Interviewer: How does an antibody grip a surface made largely of charged and polar side chains, which water already satisfies?

Designer: It has to replace that water with well-placed partners and find something to pack against. That is the problem at this site on the bacterial medium/long-chain acyl-CoA thioesterase YigI, where acidic and basic residues mingle across loops and strands. All the structures and binding effects we discuss are computed, not measured.

Interviewer: The target sequence is: MDIVSRVQESFDRQTFLKSMGARLDTVEEGKVSIYLEKNENLTQQTGFLHAGVTTSIADSAAGYAALTMLPEGCEVLSIEFKVNLLRPAASDRFLATGRVIKAGKQVSVVEADVVDLDSGKQVLQFQGTMIAVNP

The starting antibody Fv is: VH: QVQLVQSGAEVKKPGASVKVSCKASGYTSTDYLMHWVRQAPGQGLEWMGRIDAEDGATKYAPRLQDRVTMTRDTSTSTVYMELSSLRSEDTAVYYCARQDVYSPVPFDVWGQGTTVTVSS VL: DVVMTQSPLSLPVTLGQPASISCKSSQSLQYYKGNNYLNWFQQRPGQSPRRLIYKGRNRDSGVPDRFSGSGSGTDFTLKISRVEAEDVGVYYCMQNDQAPFTFGQGTRLEIK

Folding the sequences together gives this model.
Amino acid sequence: MDIVSRVQESFDRQTFLKSMGARLDTVEEGKVSIYLEKNENLTQQTGFLHAGVTTSIADSAAGYAALTMLPEGCEVLSIEFKVNLLRPAASDRFLATGRVIKAGKQVSVVEADVVDLDSGKQVLQFQGTMIAVNP
Amino acid sequence: QVQLVQSGAEVKKPGASVKVSCKASGYTSTDYLMHWVRQAPGQGLEWMGRIDAEDGATKYAPRLQDRVTMTRDTSTSTVYMELSSLRSEDTAVYYCARQDVYSPVPFDVWGQGTTVTVSS
Amino acid sequence: DVVMTQSPLSLPVTLGQPASISCKSSQSLQYYKGNNYLNWFQQRPGQSPRRLIYKGRNRDSGVPDRFSGSGSGTDFTLKISRVEAEDVGVYYCMQNDQAPFTFGQGTRLEIK
């Protein structure tokens, strides 16, 4: 199975991301992006996209980036991550891009960013550690 | 009062460069992107690109990316558009127009336009 | 690039009568809850463009209520319920769904 189909099948089982309306955008070896449009169910109290939403798509994009570097049949879990919320997520369209920094057999170091597509401004920076698990 | 005031008309020879300025007043310029749109005589509108007034990041129309350069000076709230290797088809009115980064509805305010004439 | 096609390109109208301008995009501009990345601009003779409608149907501040935008996806319409002399000019649709932002060819509205 190619890496696009593998990531898409895993993404299709992610009920949380799908309930937000997130969509898989691009899949390349070590790099995965997830697209999201803001809606009224995803906002915090002043109308910006909730920080939990941008964090979730960054975490998933980074995890899928790590998944593309692992043998077929493996899954990926986040061990830890840190985010910096750089700007209010004020616009309508967002893209999370996850990338592998270092791919190990069991542990991968990953990063991601979330960009506001309407302004071009980065709203979130993510760095994390992922662990491979066998089914 | 929100205003975008552009530099005056220019006449250039083919092969030269032109640099048009757009000075913002009446608002916090670093909260906006600045776009450039041109209009050849009797023709429609063409988007050329944009610059982020805060950090200077640019995006150019692919058709022009080899010849256009946008810069800004935050101390004067001014952005610049430079077009090089001018051709007769670059004869146009050049407009700046802003876009709010926090409520990104495009082009709410336009400059008055700058006529650039390229002739031999 | 997203291609924007306007019709008609020339629109002579009698004062006080309605006018309608069509804009079609080569791909869907629709986004969340019926909003669309489609905008309308008016350019009066000798002036800079002025925004009339944003996100497909939202009238800009200071724009008379005789102007309205409608449509969704790939087909959009700008209507003027009663044309006035000050409405003479060229009208452009523009998509801001993806760069490069692209305009229709323009519709010249004239009083006949």
């Amino acid at each position: 199975m190619d890496i696009v189909s593998r990531v898409q099948e895993s993404f299709d089982r992610q009920t949380f991301l799908k309930s937000m309306g997130a969509r898989l955008d691009t899949v390349e070896e070590g790099k995965v992006s997830i697209y999201l449009e803001k809606n009224e169910n995803l906002t915090q109290q002043t109308g910006f996209l909730h920080a939990g939403v941008t964090t979730s798509i960054a975490d998933s994009a980074a995890g899928y980036a790590a998944l593309t570097m692992l043998p077929e049949g493996c899954e990926v879990l986040s061990i830890e991550f840190k985010v910096n919320l750089l700007r209010p997520a004020a616009s309508d369209r967002f893209l999370a891009t996850g990338r592998v920094i270092k791919a190990g057999k069991q542990v991968s170091v990953v990063e991601a960013d979330v960009v506001d597509l309407d302004s071009g401004k980065q709203v979130l920076q993510f760095q994390g550690t992922m662990i491979a698990v066998n089914p | 009062q929100v205003q975008l005031v552009q530099s005056g008309a220019e006449v250039k020879k083919p092969g030269a460069s032109v640099k048009v300025s757009c000075k913002a007043s009446g608002y916090t310029s670093t909260d906006y992107l600045m776009h450039w749109v041109r209009q050849a005589p009797g023709q429609g509108l063409e988007w050329m690109g944009r610059i982020d007034a805060e950090d200077g990041a640019t995006k150019y129309a692919p058709r022009l990316q080899d010849r256009v350069t946008m810069t800004r000076d935050t101390s004067t709230s001014t952005v610049y558009m430079e077009l090089s290797s001018l051709r007769s088809e670059d004869t146009a009115v050049y407009y700046c127009a802003r876009q709010d980064v926090y409520s990104p509805v495009p082009f709410d305010v336009w400059g008055q336009g700058t006529t650039v004439t390229v002739s031999s | 690039d997203v291609v924007m096609t306007q019709s008609p390109l020339s629109l002579p109208v009698t004062l006080g009568q309605p006018a309608s301008i069509s804009c079609k995009s080569s791909q869907s501009l629709q986004y969340y809850k019926g909003n669309n990345y489609l905008n309308w601009f008016q350019q009066r003779p000798g002036q800079s463009p002025r925004r009339l409608i944003y996100k497909g149907r939202n009238r800009d501040s200071g724009v008379p209520d005789r102007f309205s935008g409608s449509g969704s996806g790939t087909d959009f319409t700008l209507k003027i319920s009663r044309v006035e002399a000050e409405d003479v000019g060229v009208y452009y649709c523009m998509q801001n769904d993806q760069a490069p932002f692209t305009f229709g060819q323009g519709t010249r509205l004239e009083i006949k």

How do the two meet?

Designer: I use HC and LC for the antibody's heavy and light chains, numbered sequentially along each chain. The HC loops face the target's R87 to S91 and D118 to K121 stretches, while the LC loops gather around target E37, D92 and R93. Each trial makes one or more swaps in the running best and is compared with it.

Interviewer: What happens with LC Y31L, in CDR-L1?

Designer: It gives a predicted gain and becomes the running best. The tyrosine lies against target E37 and D92 and hydrogen bonds to D92. Leucine gives up that bond but keeps the packing and extends it to target R93, while HC Y102 picks up target R87. Fit may matter more here than the hydroxyl does.

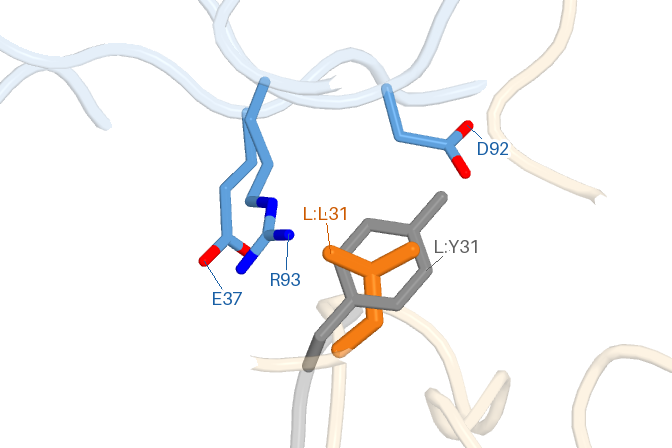
LC Y31L is shown with the old side chain in gray, the new one in orange, and target E37, D92 and R93 in blue. Each close-up shows one of several predicted models, with close polar atoms joined by dashes; the text counts only contacts that most of the models share.

Interviewer: And LC L31I+Y32F?

Designer: That pair brings a predicted loss, so it is dropped. Where leucine rests against target E37, D92 and R93, isoleucine only grazes Y35, E37 and R93. Phenylalanine stays against target N39 but loses the tyrosine's packing and backbone hydrogen bond with E37. Isoleucine branches closer to the backbone and may fit less well, though this trial cannot separate the swaps.

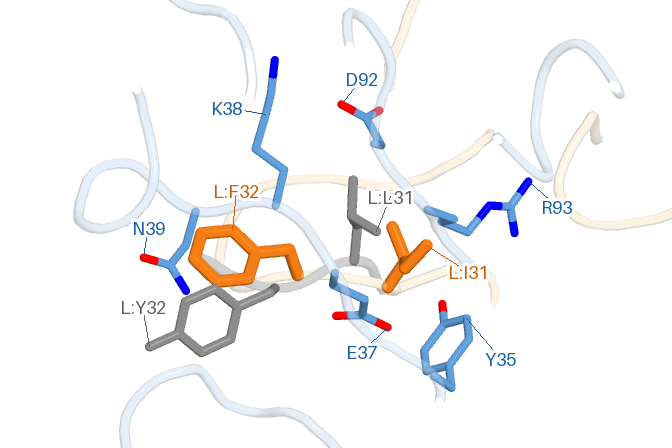
LC L31I+Y32F is shown with target Y35, E37, K38, N39, D92 and R93.

Interviewer: How does HC Y102W fare, in CDR-H3?

Designer: It is a predicted loss, and tyrosine stays. That ring lies along target R87, P88 and A90. With tryptophan, no reliable pose emerges, so the idea that this loop cannot accommodate the larger ring is only an inference.

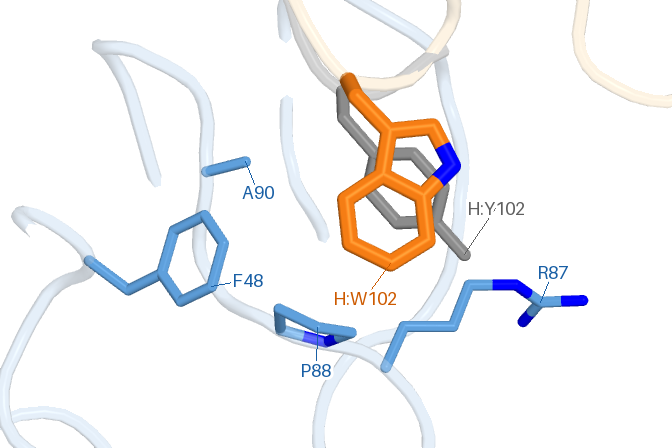
HC Y102W appears beside target F48, R87, P88 and A90.

Interviewer: What about HC P104L, in the same loop?

Designer: The predicted loss is large, so proline remains. It nestles against target S91, D92 and D118, whereas the leucine variant cannot be placed with confidence. A longer, greasy side chain may be a poor match for that polar, acidic patch.

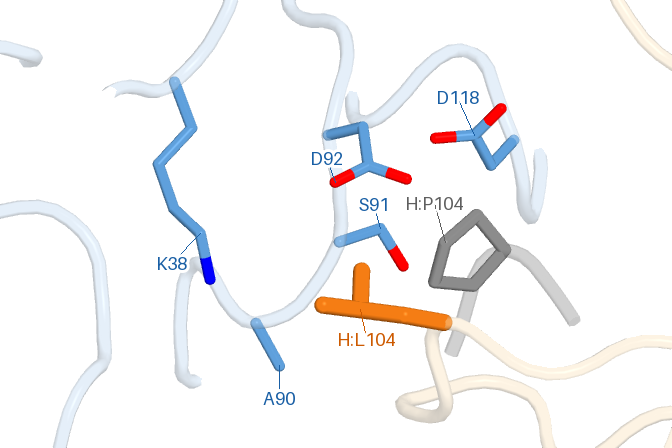
HC P104L is drawn with target K38, A90, S91, D92 and D118.

Interviewer: What does LC Y32F do alone?

Designer: The prediction is essentially unchanged, and the running best keeps tyrosine. Packing against target E37 and N39 and the backbone bond to E37 give way to a faint touch on E37. Elsewhere, HC Q99 gains a hydrogen bond to the target D118 backbone, while HC Y102 leaves target R87 and LC K33 loses its salt bridge to target E40. The hydroxyl seems dispensable here, which points to LC L31I, or the combination, for the earlier pair's loss.

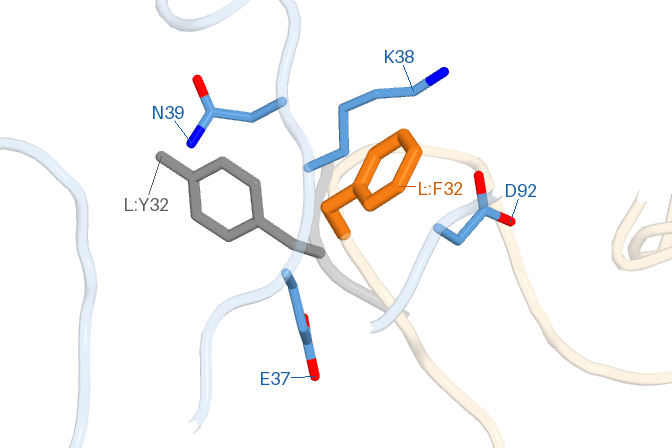
LC Y32F is shown near target E37, K38, N39 and D92.

Interviewer: And HC P104N?

Designer: It comes out about level and is not carried forward. Asparagine keeps proline's packing against target D118, loses it at S91 and D92, and hydrogen bonds to D92 and D118. So proline is not essential. A compact amide can donate hydrogen bonds to these acids, which may explain why it is tolerated where leucine is not.

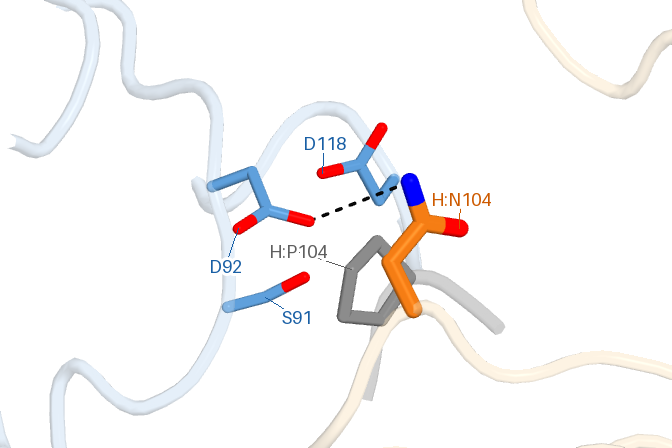
HC P104N appears with target S91, D92 and D118.

Interviewer: What comes of LC K33N, in CDR-L1?

Designer: A predicted gain, and it joins the running best. Lysine forms a salt bridge with target E40. Asparagine instead sits against target E37, makes a backbone hydrogen bond to it, and bonds to the backbone of target K38. Its neighbours shift too: LC Y32 trades target N39 for R23 and Y35, LC Y37 reaches target D118, and LC L31 leaves target D92. The shorter side chain may let the whole loop seat better.

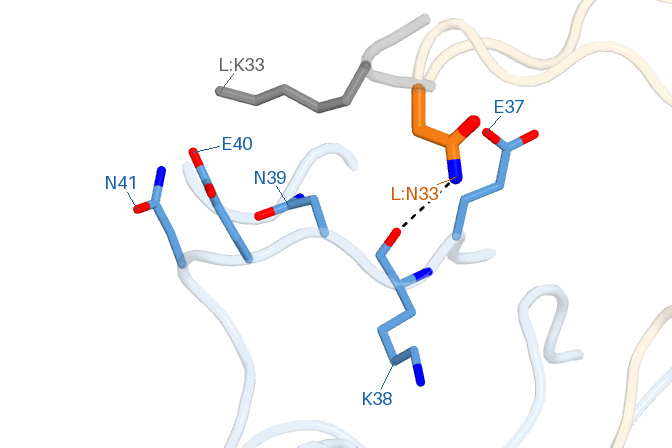
LC K33N is drawn beside target E37, K38, N39, E40 and N41.

Interviewer: How about HC L33Y, in CDR-H1?

Designer: This swap produces a large predicted loss and is discarded. Leucine rests on target S119, and the tyrosine variant has no dependable pose. Crowding against that target loop is plausible, but there are no new contacts to confirm it.

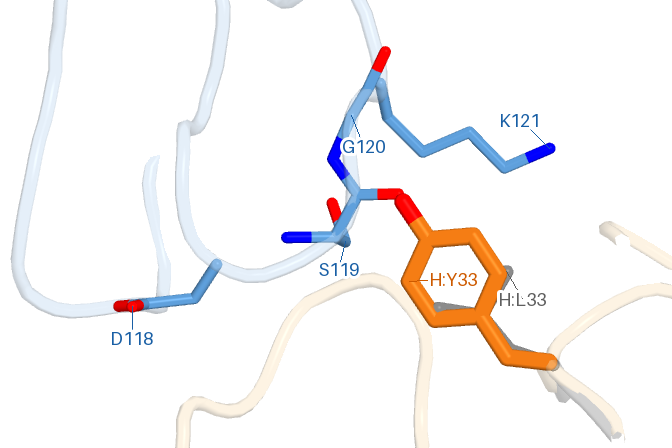
HC L33Y is laid onto the earlier design's pose, with target D118, S119, G120 and K121.

Interviewer: And LC R57S, in CDR-L2?

Designer: The result is a predicted gain, so serine is kept. Neither residue holds a steady contact with the target. Elsewhere, LC N33 gains a hydrogen bond to target D92, and LC Y37 packs against D92 as HC P104 withdraws from it. The effect looks indirect, and the contacts do not establish its cause.

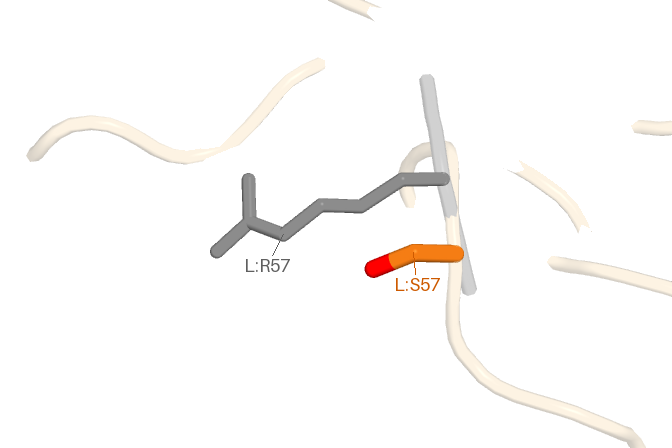
LC R57S is shown with no target residue close enough to draw.

Interviewer: What follows from LC Y37F, in CDR-L1?

Designer: A predicted loss, which leaves tyrosine in place. Both rings lie against target D92, R93 and D118, but phenylalanine cannot make the hydrogen bonds to D92 and D118. LC N33 and LC N35 also lose their bonds to target D92, although HC P104 regains contact there. Unlike the hydroxyl of LC Y32, this one appears to support a polar network.

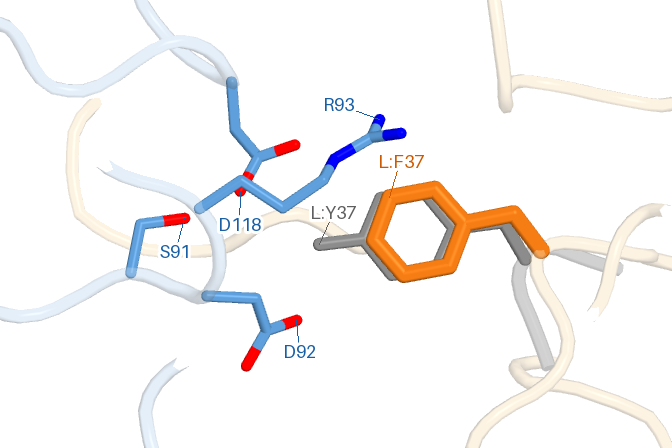
LC Y37F appears among target S91, D92, R93 and D118.

Interviewer: What about LC L31Y+N96Y, spanning CDR-L1 and CDR-L3?

Designer: Together they cause a large predicted loss, and neither is kept. LC Y31 packs against target E37 and R93 as leucine does, adding a hydrogen bond to R93. LC position 96 only brushes R93 with either residue. HC V101 gains contact with target S119, but LC N33 loses its bonds to the target's K38 backbone and D92, and LC Y37 loses its bond to D92. That disturbed network may be the cost, though I cannot assign it to either swap.

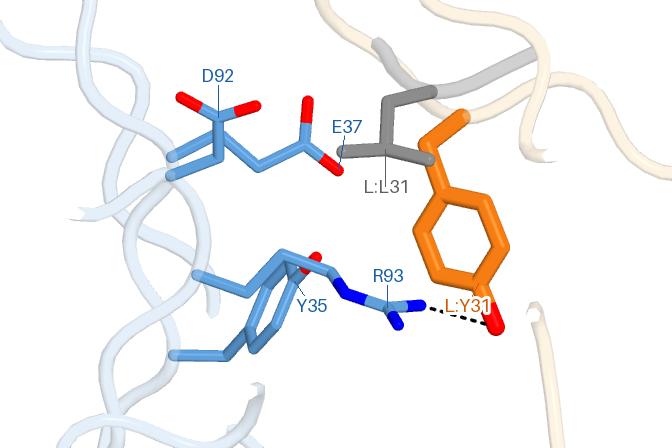
LC L31Y is shown with target Y35, E37, D92 and R93.

Interviewer: And HC D100S+LC A99L, in CDR-H3 and CDR-L3?

Designer: The pair yields a predicted gain, and both enter the running best. Neither position touches the target steadily, before or after. HC D52 adds packing against target K121, and LC N33 loses its bond to target D92. Those changes do not explain the result, and neither swap can take the credit alone.

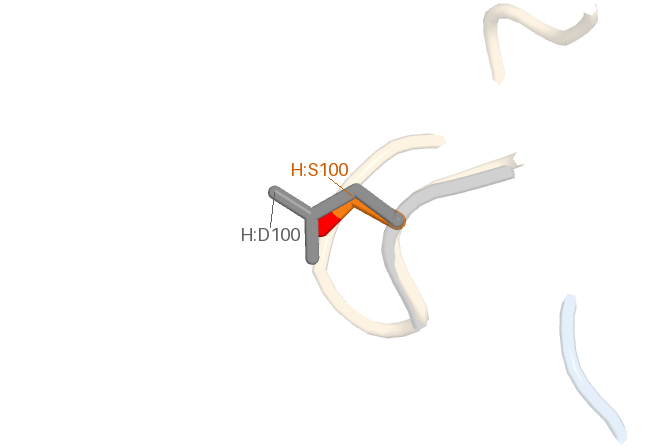
HC D100S is shown with no target residue within drawing distance.

Interviewer: How does LC Y32S turn out?

Designer: As a predicted loss, so tyrosine is retained. The ring spreads over target R23, Y35 and E37. Serine keeps the backbone bond to E37 and adds a side-chain bond, but that packing disappears, and LC N33 loses its hold on E37. Since phenylalanine is tolerated in an earlier background, the ring is probably what counts.

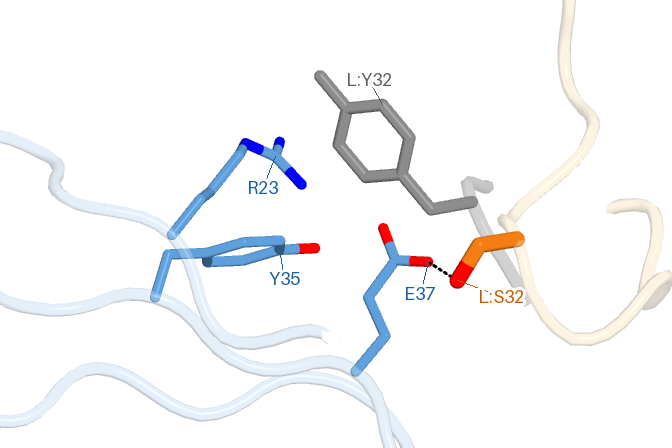
LC Y32S is drawn with target R23, Y35 and E37.

Interviewer: What happens with HC Q99R+LC Y32S?

Designer: This is also a predicted loss, and the running best stands. In CDR-H3, glutamine scarcely reaches target D118, whereas arginine lies against it and bonds to its backbone. Serine again exchanges the ring's packing for a bond to target E37. LC N33 moves from target E37 to N39, LC L31 gains target D92, and HC D52 loses its packing with target K121. Arginine does not rescue the serine variant, but its effect alone is unknown.

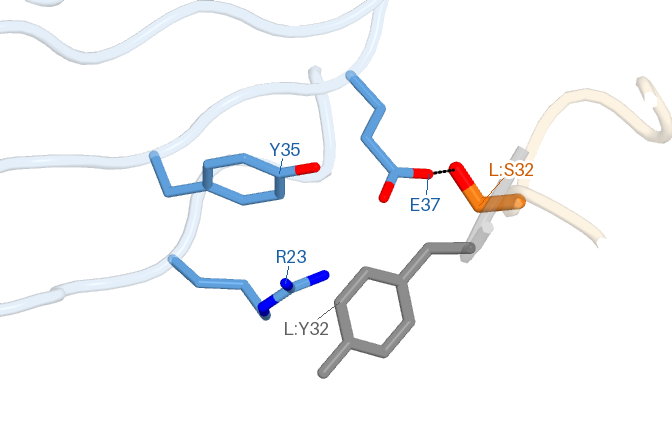
LC Y32S, from the paired swap, appears with target R23, Y35 and E37.

Interviewer: Which design ranks best overall?

Designer: The one carrying LC Y31L+K33N+R57S+A99L and HC D100S, which shows a large predicted gain over the start and has a confidently modelled interface. Its sequence is: VH: QVQLVQSGAEVKKPGASVKVSCKASGYTSTDYLMHWVRQAPGQGLEWMGRIDAEDGATKYAPRLQDRVTMTRDTSTSTVYMELSSLRSEDTAVYYCARQSVYSPVPFDVWGQGTTVTVSS VL: DVVMTQSPLSLPVTLGQPASISCKSSQSLQLYNGNNYLNWFQQRPGQSPRRLIYKGSNRDSGVPDRFSGSGSGTDFTLKISRVEAEDVGVYYCMQNDQLPFTFGQGTRLEIK

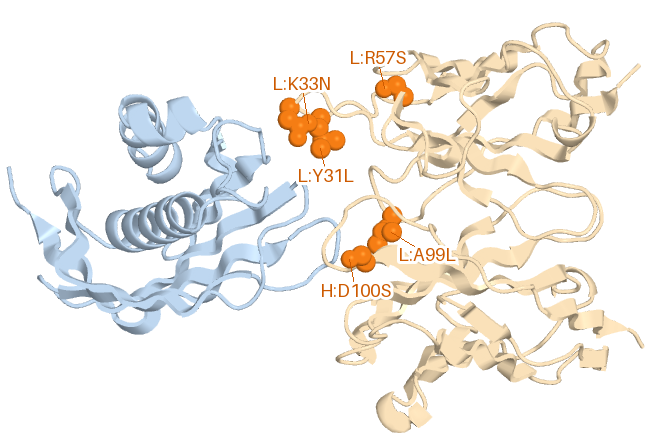
The whole final complex is shown with the target in pale blue, the binder in pale orange, and side chains that differ from the start as orange spheres.

Interviewer: So what does this target want from a binder?

Designer: Around target E37, the predictions favor leucine at LC 31, an aromatic ring at LC 32, and asparagine at LC 33 to reach the target backbone. Target D92 and D118 favor the hydroxyl of LC Y37, with LC N35 and LC K55 also engaging D92.

The target's basic residues meet acids in the model, although no trial varies those acids: LC D97 pairs with R93, HC D52, E54 and D55 with K121, and HC E54 with R87 as well. For packing against the target loops, the predictions favor leucine at HC 33, tyrosine at HC 102, and a compact proline or asparagine at HC 104.

They disfavor the bulkier replacements tried at those HC positions, removing the ring at LC 32, and removing the hydroxyl at LC 37. An added hydrogen bond is no guarantee of a predicted gain when the packing or polar network around it suffers.